# Substitutions in a nanobody designed against a Hyphomicrobiales acetyltransferase

The starting design was a 123-residue nanobody (VHH) that lay against a largely helical surface of its target, a ribosomal protein N-acetylase from Hyphomicrobiales. Every structure was computed, and all binding outcomes were inferred from those models without measurement.

Target sequence: MSIELRDASLSDLAGCHRCLDDVAREGRWLSRLGAPPLERYTAFVAGLREANAPQVVAVDREVVGWCDIAPDASPVRAHVGSLGMGLIASHRGQGLGQRLLTLALERARQRGLERIELSVLHDNAPARALYERLGFQIEGRRRRDWKRDGLYRDSILMALDLGAG

Starting nanobody: QVQLVESGGGLVQAGGSLRLSCAASGATSSINRVTWFRQAPGKEREFVAAVNLRTGRSTYLPSVKGRFTISRDNAKNTVYLQMSSLKPEDTAVYYCGGFSRGRNVRFYDIGYWGQGTQVTVSS

Predicted starting complex, target first:
Amino acid sequence: MSIELRDASLSDLAGCHRCLDDVAREGRWLSRLGAPPLERYTAFVAGLREANAPQVVAVDREVVGWCDIAPDASPVRAHVGSLGMGLIASHRGQGLGQRLLTLALERARQRGLERIELSVLHDNAPARALYERLGFQIEGRRRRDWKRDGLYRDSILMALDLGAG
Amino acid sequence: QVQLVESGGGLVQAGGSLRLSCAASGATSSINRVTWFRQAPGKEREFVAAVNLRTGRSTYLPSVKGRFTISRDNAKNTVYLQMSSLKPEDTAVYYCGGFSRGRNVRFYDIGYWGQGTQVTVSS
Repeated sequence: MSIELRDASLSDLAGCHRCLDDVAREGRWLSRLGAPPLERYTAFVAGLREANAPQVVAVDREVVGWCDIAPDASPVRAHVGSLGMGLIASHRGQGLGQRLLTLALERARQRGLERIELSVLHDNAPARALYERLGFQIEGRRRRDWKRDGLYRDSILMALDLGAG
Repeated sequence: QVQLVESGGGLVQAGGSLRLSCAASGATSSINRVTWFRQAPGKEREFVAAVNLRTGRSTYLPSVKGRFTISRDNAKNTVYLQMSSLKPEDTAVYYCGGFSRGRNVRFYDIGYWGQGTQVTVSS
């Protein structure tokens, strides 16, 4: 098994987009049901690179997972990053998510971010367990934040305090 | 609403130069990044360059870095793509897109598009 964990480059754009789309289309793990159109995703990635933001990938011949932390655009929230991550099904349950998240958080500290936020679907137990293990604390719950086919799911708001810079 | 209009395309010999313009009008304060894409016949749309309208910072596709320069004229609400040392493989329709970041969604920028301008590079 030769899974590489590294900073993303622009050559990873298509692979990351496919990976995000694959995870989202499962309809279980992310609030999205598919990746944004490639052009919108590309604009997001260009913004991450411009901001020197953490974006790390797991690669097993192709991209199998990602973790990014987007710094907030507001001057009064410049110390805050918003986290998103995922792994394709074949690569879950092997500790890879923790390795990805750990690397991304290291990059966030190096970038000078002080607080990392995320939201996670209430019934995404594996992700919640991972975030708790890495020190994220629950800060709130948005009830009925998600609806599909008459079924509701809540979003759990979590954050990690990396300390003052 | 934001309206984007591309211009400056045309036919040029290999090694030549062109400057594309992306003129923005309307609620232009609602966009904070302009991105150039291109699409060659039979291929998927490809990222070329982007500029942050507030900071002026730019990002480039590696294959065009050093040959293309993206810039903004704030007074004219216009973004330029200066293309130099053009190659036949740069032949494509070039589109500009205007984007903003919504705090509620991590990936969604609100997107506005121009109609495209044809660039053809002959050998």

Residues are numbered sequentially along each chain, not by an antibody scheme. Nanobody framework residues Phe37, Phe47 and Trp113 together covered target Leu10, Glu39, Thr42 and Ala46, and framework Arg45 formed a salt bridge with Glu39. Arg33 of CDR1 and Asn52 and Arg57 of CDR2 surrounded target Glu50. In CDR3, Phe107 nestled among target Leu20, Arg32, Pro36, Tyr41 and Phe44, while its neighbour Arg106 reached target Asp68.

## D109E

Replacing CDR3 Asp109 with glutamate left predicted binding essentially unchanged. The aspartate had hydrogen-bonded to target Arg40 through its backbone, whereas glutamate only grazed that residue. Nanobody Asn52 also lost its hydrogen bond to target Glu50, while nanobody Arg33 gained contact with target Gly47. The change was not kept.

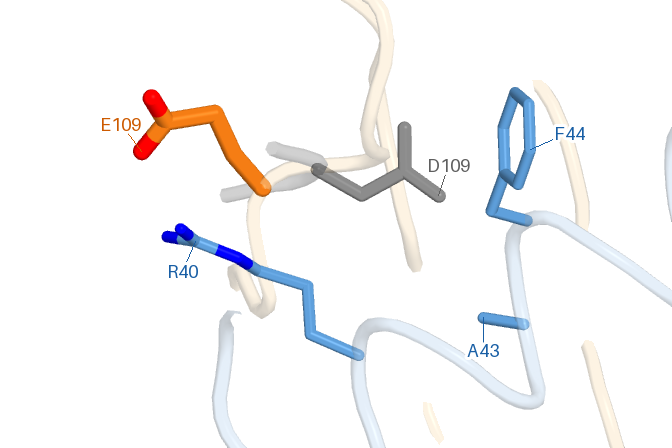
D109E beside target Arg40, Ala43 and Phe44, with the old side chain gray, the new one orange and target residues blue. In every panel, a dashed line is a polar contact in that particular model; the text counts only contacts that most of the models share.

## R103L

Leucine in place of CDR3 Arg103 was predicted to impair binding. The arginine had made no consistent contact with the target, yet the candidate could not be placed reliably. The contacts did not explain the loss.

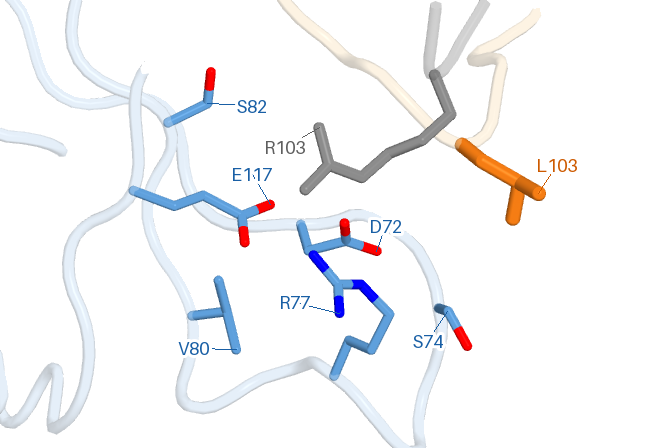
R103L near target Asp72, Arg77 and Glu117.

## R103Y

Tyrosine at the same position also had a negative predicted effect, again with an uncertain binding orientation. Both replacements removed a positive charge, so longer-range electrostatics may have mattered. Arg103 stayed.

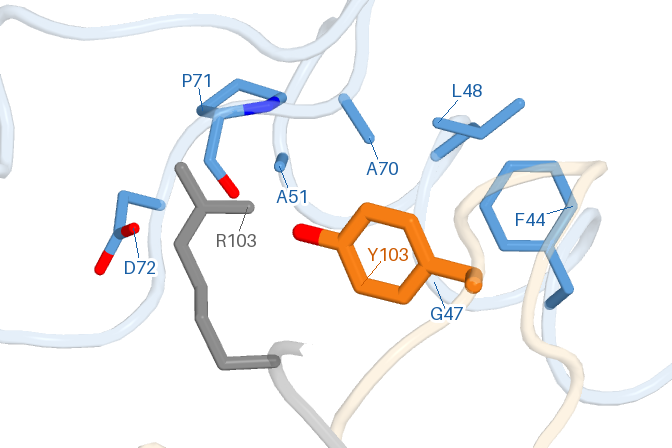
R103Y, laid onto the earlier design's pose, with target Phe44, Leu48, Pro71 and Asp72.

## R106S

The modelled interaction got weaker when CDR3 Arg106 became serine. Arginine had formed a salt bridge with target Asp68 and a hydrogen bond to the backbone of target Ser82. Short, neutral serine probably could not replace these links, and no dependable arrangement of the complex emerged.

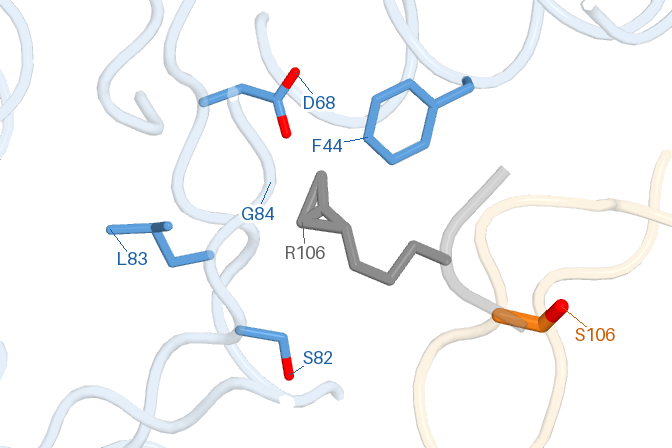
R106S with target Asp68, Ser82 and Leu83.

## R106Y

Changing Arg106 to tyrosine was likewise predicted to impair binding, and the candidate's placement was doubtful. Since neither a small nor a large neutral residue sufficed, the charge pairing with target Asp68 was probably important. The parent sequence retained arginine.

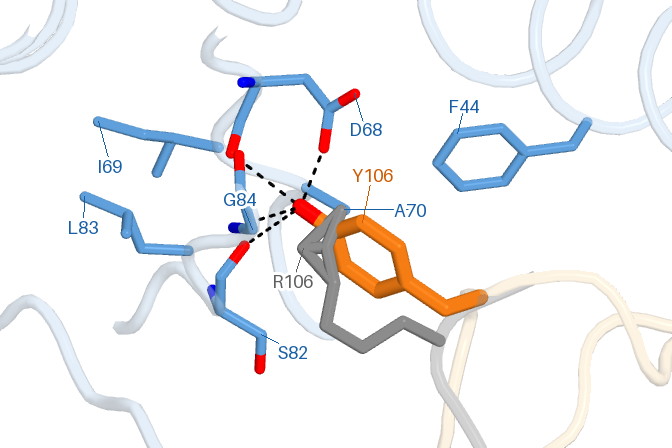
R106Y with target Phe44, Asp68 and Ser82.

## G111D

Aspartate in place of CDR3 Gly111 was predicted to improve binding greatly. Glycine had scarcely reached target Arg40, but aspartate rested against it and formed a salt bridge, giving that positive side chain a complementary partner.

Elsewhere, nanobody Arg54 and Thr59 gained hydrogen bonds to the backbones of target Ala73 and Ala46, respectively, and nanobody Arg33 met target Ala43. Nanobody Arg101 lost its hydrogen bond to the backbone of target Pro71. The new charge pair may thus have helped reseat the wider interface. This candidate became the parent sequence.

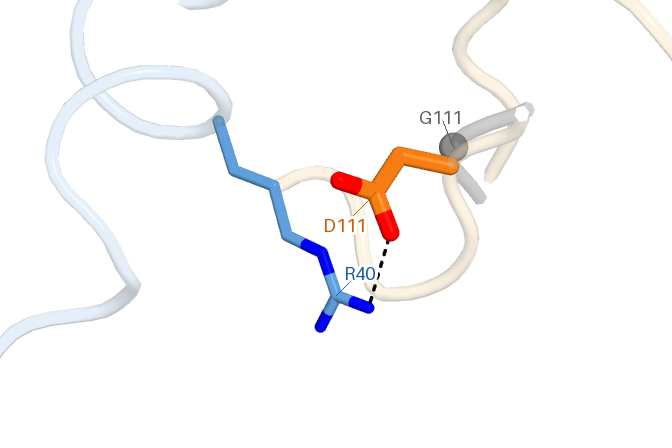
G111D beside target Arg40.

## Y108V

Exchanging CDR3 Tyr108 for valine made the modelled interaction much weaker. Valine still touched target Arg40, Ala43 and Phe44, as tyrosine had, but the recently gained contacts of nanobody Arg33, Arg54 and Thr59 disappeared. A small branched side chain apparently could not support the interface as the broad ring did.

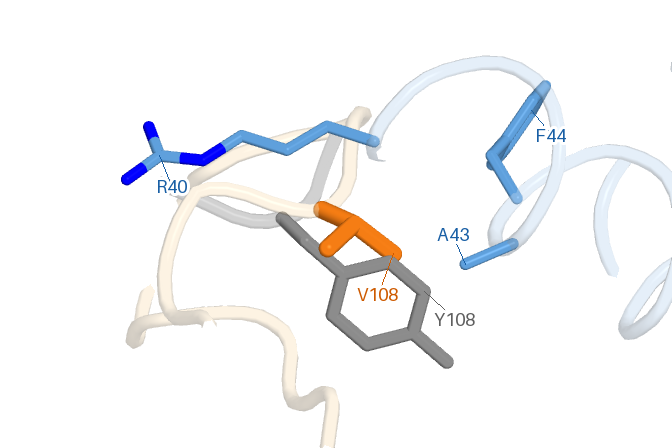
Y108V with target Arg40, Ala43 and Phe44.

## D111P

Proline in place of nanobody Asp111 had a strongly negative predicted effect. It removed the carboxylate that paired with target Arg40, and the nanobody no longer had a well-defined position. Proline's constrained backbone may have added to the cost. Asp111 was retained.

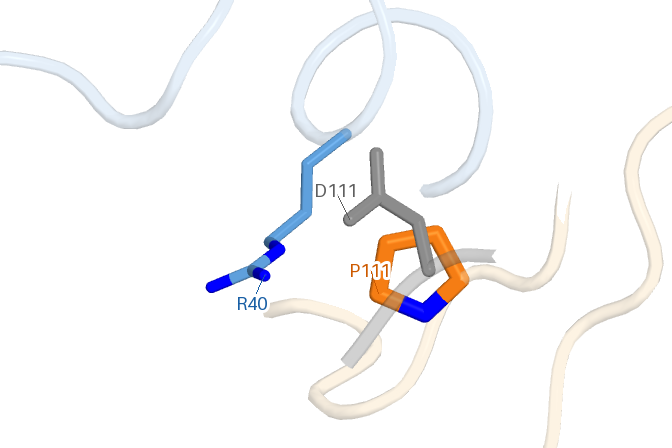
D111P beside target Arg40.

## R57L

Converting CDR2 Arg57 to leucine made little difference to predicted binding. Both side chains leaned against target Glu50, suggesting that a positive charge here contributed little. The parent sequence stood.

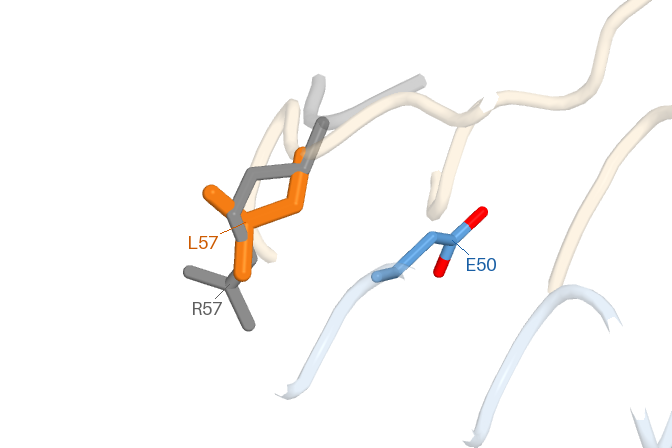
R57L beside target Glu50.

## A50W

Tryptophan in place of CDR2 Ala50 was predicted to impair binding severely. Alanine had only brushed target Ala46. Tryptophan pressed against it, and nanobody Thr59 gained contact with target Leu10. However, nanobody Phe47 lost Ala46, and nanobody Arg33 and Arg54 lost their links to target Ala43 and Ala73. The large indole ring probably displaced its neighbours, and alanine was kept.

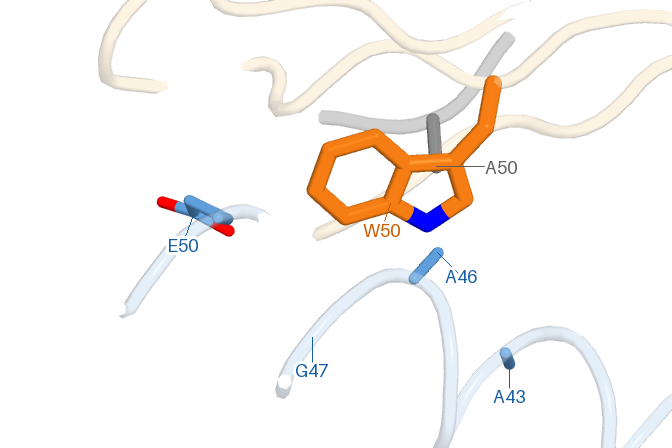
A50W with target Ala43, Ala46, Gly47 and Glu50.

## Y108D

With aspartate replacing nanobody Tyr108, the modelled interaction became far weaker. Aspartate formed a salt bridge with target Arg32 but gave up the packing against target Arg40, Ala43 and Phe44. The same supporting contacts vanished as with valine. Both results pointed to a need for a large, probably aromatic side chain, for which a new charge pair did not compensate.

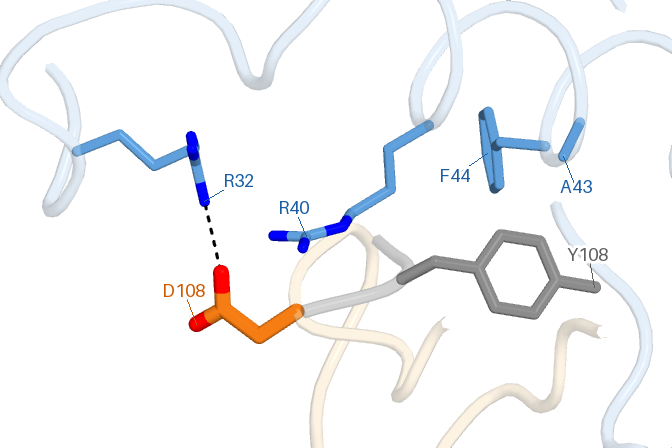
Y108D with target Arg32, Arg40, Ala43 and Phe44.

## I110K

The predicted effect of changing CDR3 Ile110 to lysine was positive. Both residues made only marginal contact with target Arg40, so direct contacts did not account for the gain. A polar side chain may simply have suited a position so little engaged with the target. I110K joined G111D in the parent sequence.

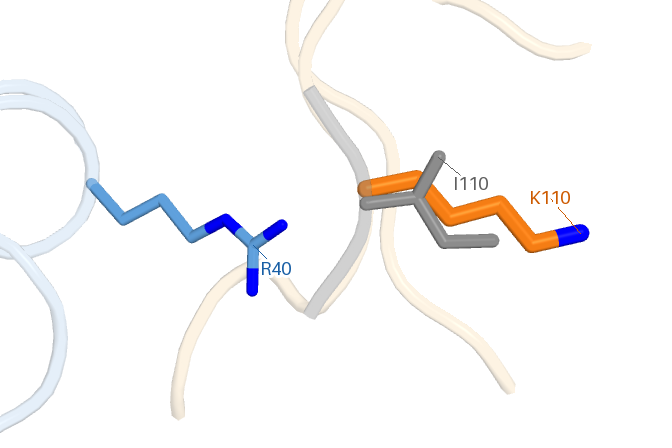
I110K beside target Arg40.

## R57G

Reducing nanobody Arg57 to glycine strengthened the modelled interaction. In the current parent sequence, arginine had both lain against target Glu50 and formed a salt bridge with it. Glycine hardly contacted Glu50, but nanobody Thr55 gained a hydrogen bond to it. Removing the side chain, or freeing the backbone, may have let CDR2 fit better around the glutamate, which leucine would not have allowed. The change was carried forward.

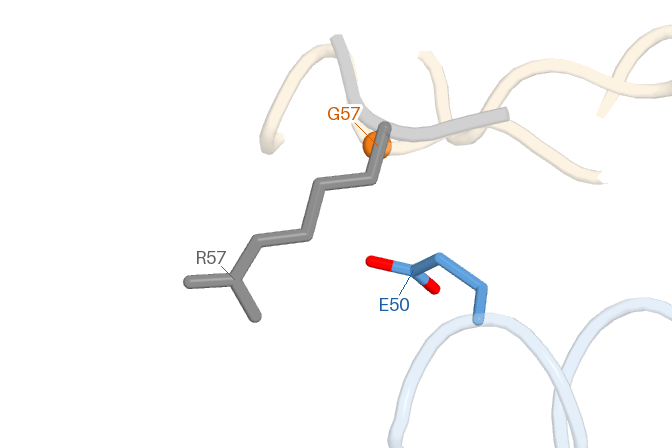
R57G beside target Glu50.

## G57Y

Replacing the new Gly57 with tyrosine was predicted to impair binding sharply. The ring settled against target Glu50, and nanobody Arg33, Asn52 and Pro62 gained packing against target Ala46, Glu50 and Leu10, respectively. Meanwhile, framework Phe47 lost Leu10 and Ala46, and nanobody Arg54 lost its hydrogen bond to target Ala73. The added bulk seemed to shift the interface unfavorably.

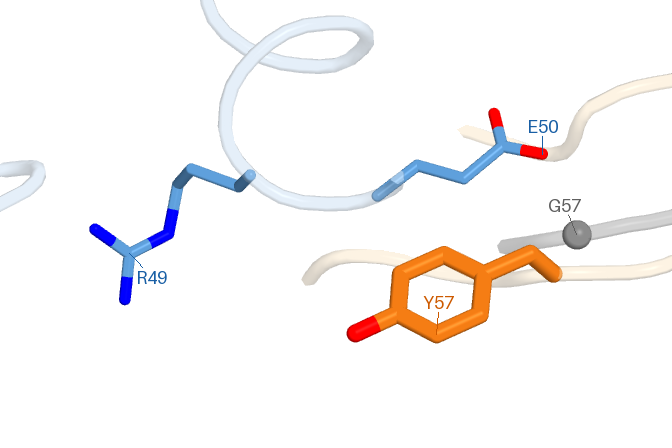
G57Y with target Arg49 and Glu50.

## G57H

Histidine at position 57 also had a large negative predicted effect. It made closer contact with target Glu50 than glycine had, with no losses elsewhere to explain the decline. Across the residues tried here, small size or backbone freedom appeared more valuable than touching Glu50. Glycine remained.

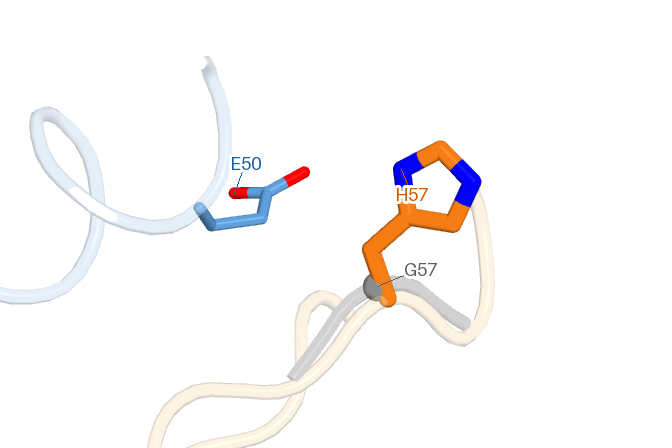
G57H beside target Glu50.

## S58T

Changing CDR2 Ser58 to threonine was predicted to be roughly neutral. Either residue only skimmed target Glu50, and the extra methyl group found no new partner. The change was not adopted.

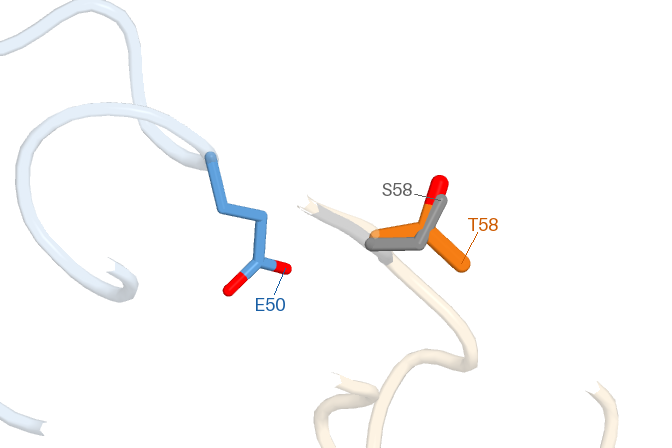
S58T beside target Glu50.

## R57G, I110K and G111D together

The best design overall carried R57G, I110K and G111D. Its interface was modelled with confidence, and its predicted binding was far stronger than that of the starting nanobody.

Final nanobody: QVQLVESGGGLVQAGGSLRLSCAASGATSSINRVTWFRQAPGKEREFVAAVNLRTGGSTYLPSVKGRFTISRDNAKNTVYLQMSSLKPEDTAVYYCGGFSRGRNVRFYDKDYWGQGTQVTVSS

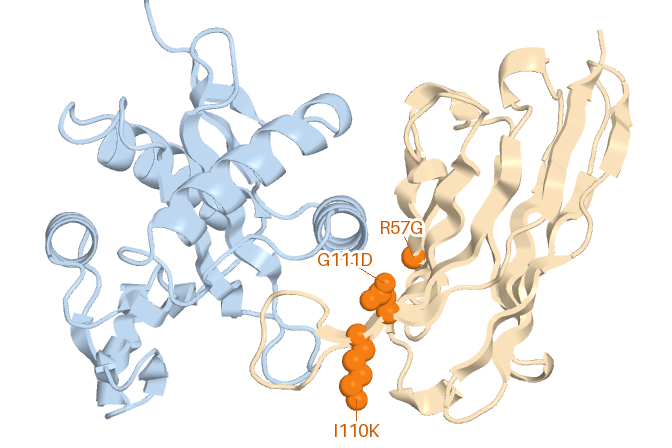
The whole final complex, with the target pale blue, the nanobody pale orange and the side chains that differ from the start as orange spheres.

The predictions favored a binder whose CDR3 combined complementary charges with broad packing surfaces. That meant an acidic residue at 111 facing target Arg40, arginine at 106 facing target Asp68, and a large aromatic residue at 108 over target Arg40, Ala43 and Phe44. Nanobody Arg103 and Lys110 were also preferred, although their contacts did not show why. Nanobody Phe107 and framework Phe37, Arg45, Phe47 and Trp113 carried much of the remaining interface, but alternatives to them were not tested.

Around target Glu50, the models favored glycine at nanobody position 57, leaving nanobody Arg33, Asn52 and Thr55 to supply the polar partners. They disfavored bulky rings at nanobody positions 50 and 57, neutral replacements at 103 and 106, smaller side chains at 108, and proline at 111. A new local contact tended to be a poor trade when established packing was lost with it.